# Side-chain recognition between a minibinder and a NarL/FixJ family response regulator

Target, a DNA-binding response regulator from Granulicella aggregans: MAKQILIHGADPVLLETRRQILSLNGFVVETVLDGSIPADLMQTKRPDLLVVCSSLPPDSQQRDIRASNALHPKIKCLVVAPRLDTSSEMLDADAVFHAFDGPERFVIQVRHWSTREMISPKLGAVRSLVLVAYPKG

Starting design, a 72-residue minibinder: SREEAREIAFKLFLEILKKTLSGKATKKEILKLIREFERIAKKAKLPVHYIKVKDKDGEIYKVPPLFIPPNQ

In silico complex, binder last:
Amino acid sequence: MAKQILIHGADPVLLETRRQILSLNGFVVETVLDGSIPADLMQTKRPDLLVVCSSLPPDSQQRDIRASNALHPKIKCLVVAPRLDTSSEMLDADAVFHAFDGPERFVIQVRHWSTREMISPKLGAVRSLVLVAYPKG
Amino acid sequence: SREEAREIAFKLFLEILKKTLSGKATKKEILKLIREFERIAKKAKLPVHYIKVKDKDGEIYKVPPLFIPPNQ
Repeated sequence: MAKQILIHGADPVLLETRRQILSLNGFVVETVLDGSIPADLMQTKRPDLLVVCSSLPPDSQQRDIRASNALHPKIKCLVVAPRLDTSSEMLDADAVFHAFDGPERFVIQVRHWSTREMISPKLGAVRSLVLVAYPKG
Repeated sequence: SREEAREIAFKLFLEILKKTLSGKATKKEILKLIREFERIAKKAKLPVHYIKVKDKDGEIYKVPPLFIPPNQ
């Protein structure tokens, strides 16, 4: 089933470019240009990953990160940062991707974070209950 | 200007992608557009990365998007 990605950014060239790259790689992508993500969009659409672009003002980036974390269940959040570093200030995000690492690494990171559950002590215990049964010859 | 070059390169990226995926353009036509993108990006000092795009015949092209934010 195709993973759904929501991308929020303020640079229309980068936003459309990233949409095209992800679409080529099998993702279903929606974009928000500028402003704010509509208040109920993440709750109703439940994207597998929110991608927050560094073209947004810092306040807008933080607003997106807080909104994704406040949902139940939360929506994972990947921040795309420039090589110069605001990434330490985004530690509440699930991941930071540095744009200078390139589009192929971007696809890898988006697939990773859109397809994996967050591991926590309680979630880890649930995963350990999934036993692999070997057929008997 | 650099912003104008960025817009031209972006439109070239979209055209290259369209022609590659459509399968109606020749390899020579696609490569010519890629070289034009590269020339414009080099002159304007726009950072270039590549993605691999496969056409309907399985031919793989290294297509250059504008993936890096402008002006640091």

The site is largely helical and nonpolar. One stretch of the target presents Val13, Leu14, Glu16, Thr17, Arg18, Gln20, Ile21 and Leu24, preceded by Asp11 in a loop. Another contributes Phe97, Ala99, Phe100, Gly102, Pro103, Glu104 and Phe106. The binder meets this surface with its first helix, two strands and a loop near its C terminus.

All structures and outcomes here come from computation, not measurement. Each candidate is compared with the reference, the best design up to that point.

## L66S and F67L

This pair is predicted to reduce binding sharply. In the reference, binder loop residue Leu66 touches target Val13. Its neighbor Phe67 lies against target Arg18, Ile21, Phe97, Ala99, Gly102, Pro103 and Phe106, and hydrogen-bonds to Arg18 through its backbone. The candidate has no reliable pose. Both substitutions remove nonpolar surface, a plausible cause, but their effects cannot be separated.

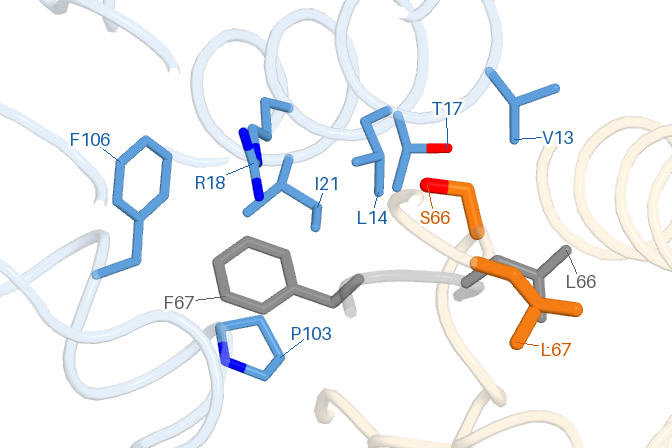
L66S and F67L overlaid on the reference pose near target Val13, Arg18, Ile21 and Phe106, with old side chains gray, new ones orange and target residues blue. Only one of the repeated predictions is pictured each time, with dashes for its possible hydrogen bonds; a bond that most other predictions lack is treated as absent in the text.

## F67S and I68Y

Next to the reference, this candidate is expected to bind far more weakly. Serine strips the ring from binder position 67, while tyrosine enlarges Ile68, which rests on target Ala99 and Phe100. No dependable pose emerges. A vacated pocket, a crowded neighbor or both could be responsible.

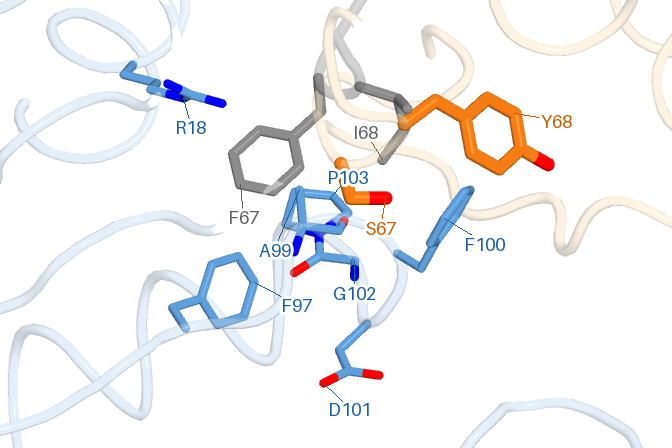
F67S and I68Y with target Arg18, Phe97, Ala99, Phe100 and Pro103.

## T20I and I68R

For modelled binding, these substitutions are very harmful. Binder Thr20, in the first helix, has no stable contact with the target, whereas arginine at 68 brings a long, charged chain to nonpolar target Ala99 and Phe100. That mismatch may explain why the pose becomes uncertain, although T20I could also contribute.

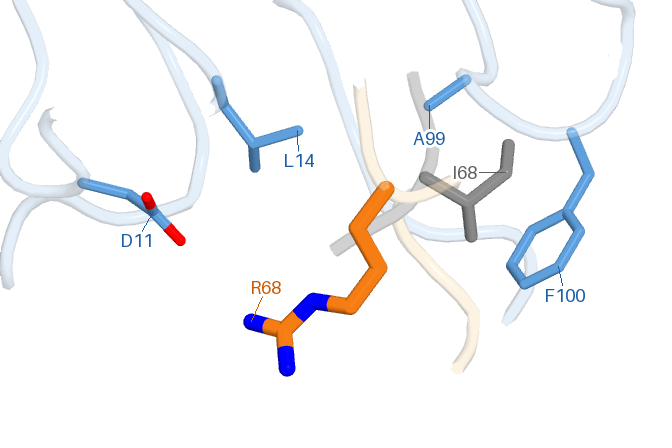
I68R overlaid on the reference pose near target Ala99 and Phe100.

## L17W

The calculations predict that L17W greatly weakens binding. Binder Leu17 extends from the first helix to target Gln20 and Leu24. With tryptophan there is no credible pose, suggesting that a large, rigid indole does not fit where these helices meet.

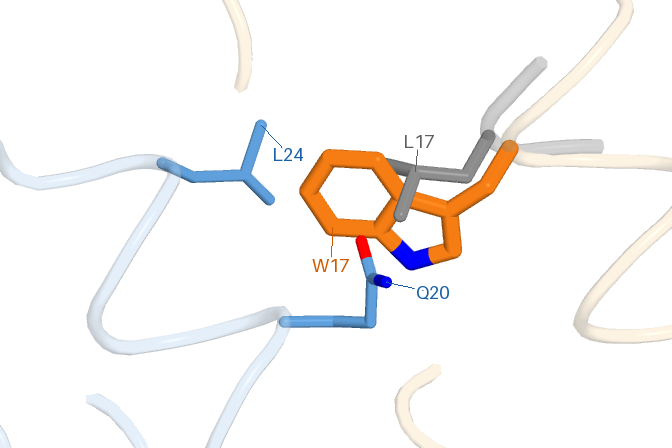
L17W overlaid on the reference pose beside target Gln20 and Leu24.

## F67K

When F67K is introduced, predicted binding declines steeply. The complex can no longer be placed with confidence, and this time position 67 alone has changed. Lysine probably cannot replace the ring's broad nonpolar packing, and it would carry a positive charge toward target Arg18.

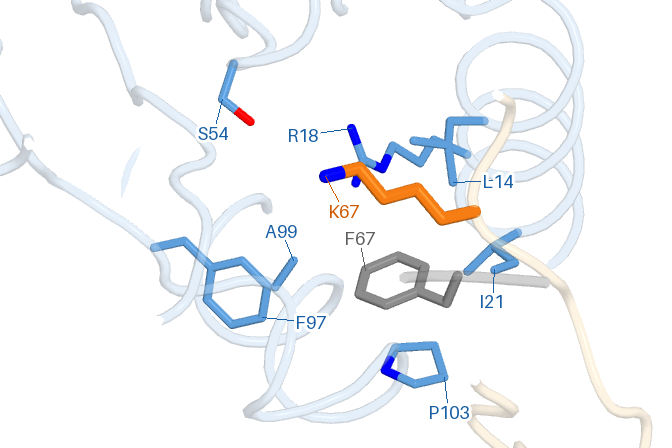
F67K overlaid on the reference pose among target Arg18, Ile21, Phe97 and Pro103.

## I68T

With I68T, predicted binding goes up. Binder Ile68 touches target Ala99 and Phe100, while threonine here keeps only the Phe100 contact. Threonine retains the β-branched shape in a smaller, more polar form, which may suit this loop position, though the contacts do not explain the gain. This candidate becomes the reference.

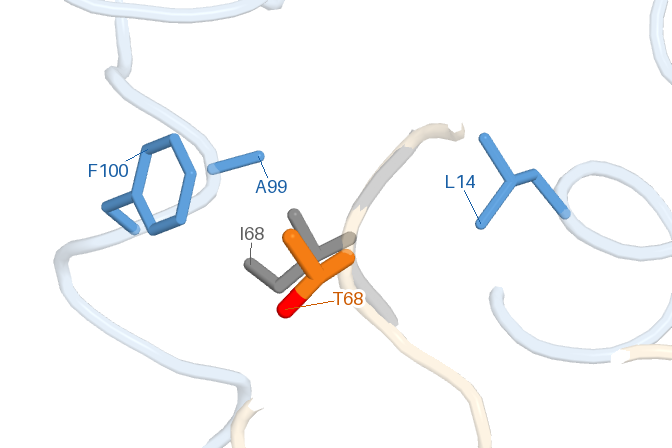
I68T beside target Leu14, Ala99 and Phe100.

## L21F

Compared with the new reference, L21F is expected to bind much less well. Binder Leu21, in the first helix, meets target Leu24 at the edge of the site. Phenylalanine is also nonpolar, yet yields no trustworthy pose, so shape seems to matter here.

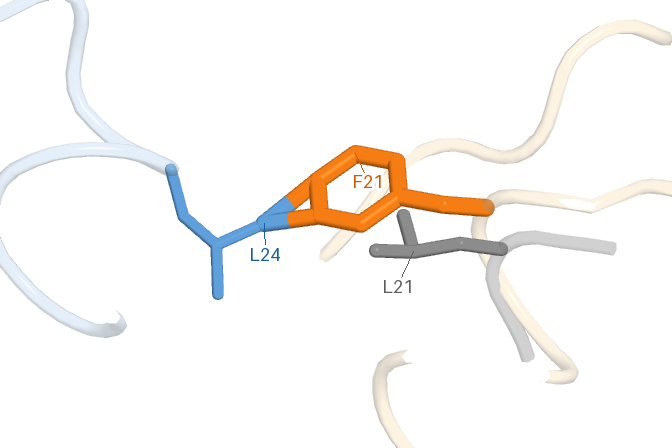
L21F beside target Leu24.

## L14W and L21M

This combination is strongly detrimental to predicted binding. Binder Leu14, also in the first helix, only grazes target Gln20, and Leu21 contacts target Leu24. The candidate's pose is unresolved. Either the added bulk at 14 or the flexible, unbranched methionine at 21 could be the cause.

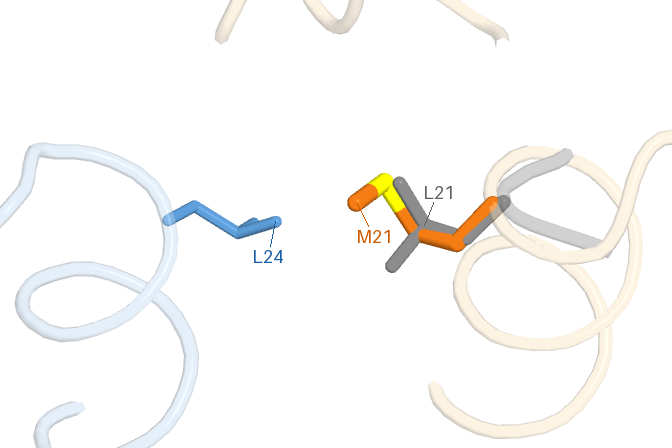
L21M overlaid on the reference pose beside target Leu24.

## L66F

In the computed comparison, L66F weakens binding. Binder Leu66 touches target Val13. Phenylalanine keeps that contact, reaches target Leu14 and forms a backbone hydrogen bond to target Thr17. These additions do not account for the decline, and show that a more extensive interface need not be a more favorable one.

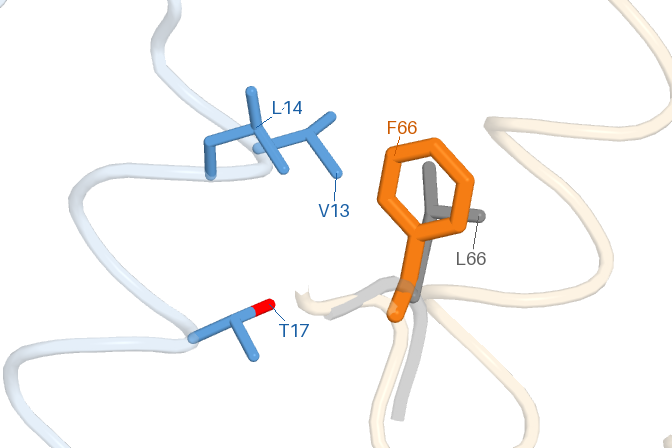
L66F with target Val13, Leu14 and Thr17.

## L14H and F67W

When both enter the reference, modelled binding falls markedly. The binder shifts: residue 14 leaves target Gln20 and, as histidine, hydrogen-bonds to Asp11 and touches Val13. Binder Trp67 makes a backbone hydrogen bond to target Arg18 and keeps Ile21, Gly102 and Pro103, but loses Phe97, Ala99 and Phe106.

Binder Phe13, Leu17 and Lys18 find new contacts around target Val13 and Leu14. However, binder Arg6 loses its salt bridge to target Asp11, and binder Phe10 leaves target Val13 and Glu16. The shift appears to cost more than it returns, and either substitution could drive it.

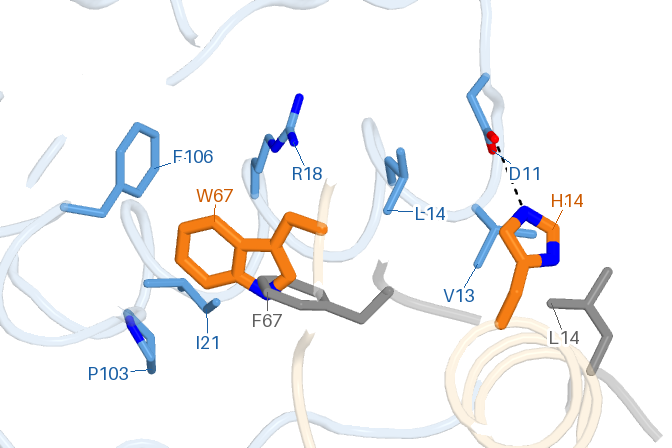
L14H and F67W with target Asp11, Val13, Arg18, Ile21 and Phe106.

## F10L

F10L raises predicted binding. Leucine at this first-helix position covers target Val13 and Glu16, just as phenylalanine does. The gains lie elsewhere: binder Leu14 now settles against target Glu16 and Gln20, and binder Pro65 reaches target Thr17. The smaller side chain may let the surfaces seat more closely. F10L joins I68T in the reference.

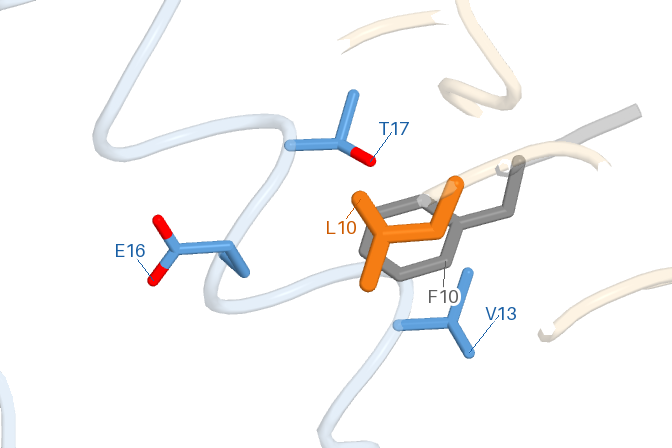
F10L with target Val13, Glu16 and Thr17.

## E7K

Beside the reference, E7K is expected to bind about equally well. Binder Glu7, in the first helix, has no persistent target contact, and lysine merely brushes target Val13. The charge reversal probably matters little because the position is peripheral. The reference keeps Glu7.

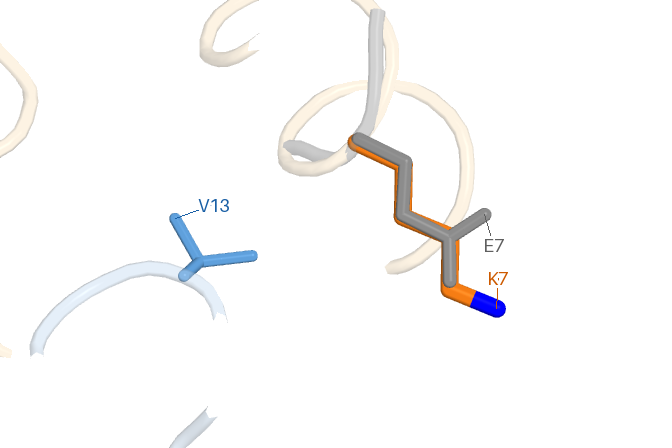
E7K near target Val13.

## R6W

For computed binding, R6W is highly damaging. Binder Arg6, early in the first helix, forms a salt bridge with target Asp11 and leans on Val13. Tryptophan cannot supply the charge, and no convincing pose remains. The ion pair likely anchors this end of the helix, though indole bulk may also interfere.

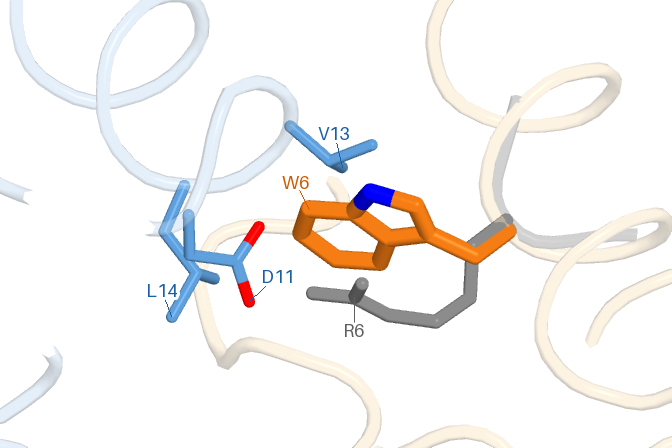
R6W overlaid on the reference pose near target Asp11, Val13 and Leu14.

## H49M

The calculations predict essentially unchanged binding for H49M. Binder His49, on the first strand, touches target Pro103, and methionine extends this to Phe100 and Gly102. The extra contact may be too superficial to help. His49 stays in the reference.

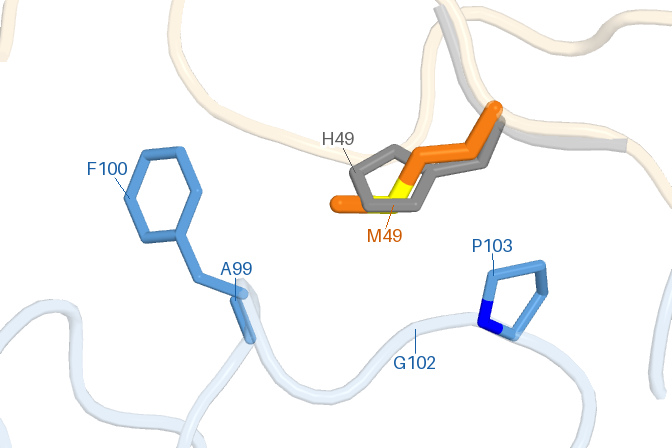
H49M with target Phe100, Gly102 and Pro103.

## P65K

When P65K is introduced, predicted binding drops severely. Binder Pro65, on the second strand, sits against target Thr17 and Ile21. Lysine leaves the pose undetermined, plausibly because a long, charged chain suits this close, largely nonpolar contact poorly.

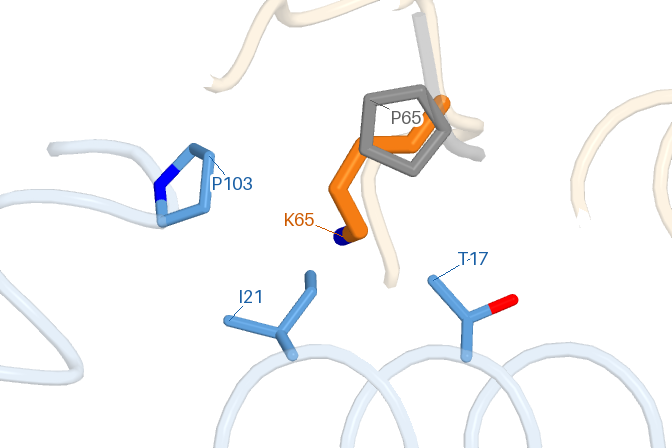
P65K overlaid on the reference pose near target Thr17, Ile21 and Pro103.

## E7K and P65V

With this pair, predicted binding increases. Binder Lys7 makes no lasting contact. Val65 keeps target Thr17 but releases Ile21, and binder Leu66 loses a backbone hydrogen bond that it makes to Thr17 in the reference. These losses do not explain the improvement. Since E7K alone is neutral, P65V is the likelier source, perhaps because compact, β-branched valine suits a strand. Both substitutions are carried forward.

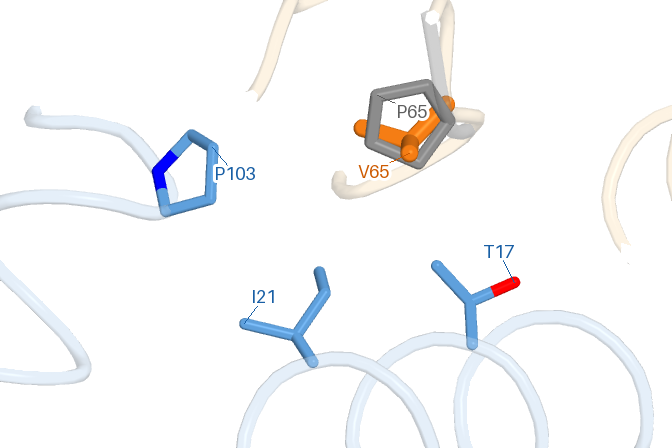
P65V with target Thr17, Ile21 and Pro103.

## The resulting design

The best design combines E7K, F10L, P65V and I68T: SREEARKIALKLFLEILKKTLSGKATKKEILKLIREFERIAKKAKLPVHYIKVKDKDGEIYKVPVLFTPPNQ

It is predicted to bind far better than the starting design, with a confidently modelled interface.

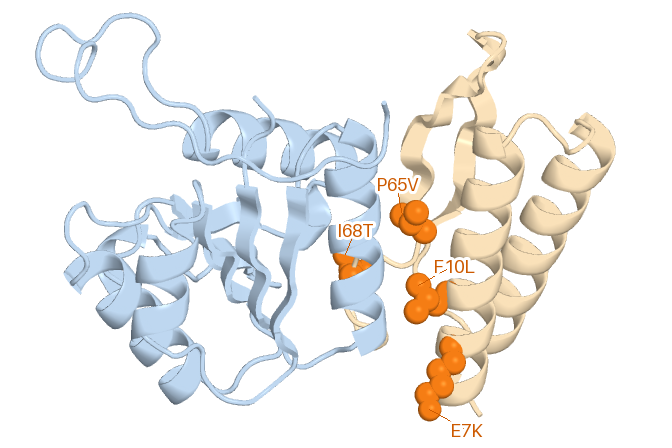
The final complex, with the target pale blue, the binder pale orange and side chains that differ from the start as orange spheres.

## What the target asks of a binder

The predictions favor phenylalanine at binder position 67, in the pocket bounded by target Arg18, Ile21, Phe97, Pro103 and Phe106. Every candidate replacing it fares far worse, though only lysine is tested alone. They also favor Arg6 opposite target Asp11, leucine over phenylalanine at 10, and leucine at 14 and 17 against target Gln20. Binder Phe13, Ile51 and Pro69 supply further nonpolar contacts, but remain untested.

Compact side chains are preferred around the central ring: valine at 65 against target Thr17, and threonine at 68, which touches target Ala99 and Phe100 in the final model. Binder positions 7 and 49 tolerate the substitutions tried. The predictions argue against lysine at 65 or 67 and against replacing Arg6, Leu17, Leu21 or Leu66 with the aromatics tried, even where a larger ring adds contacts.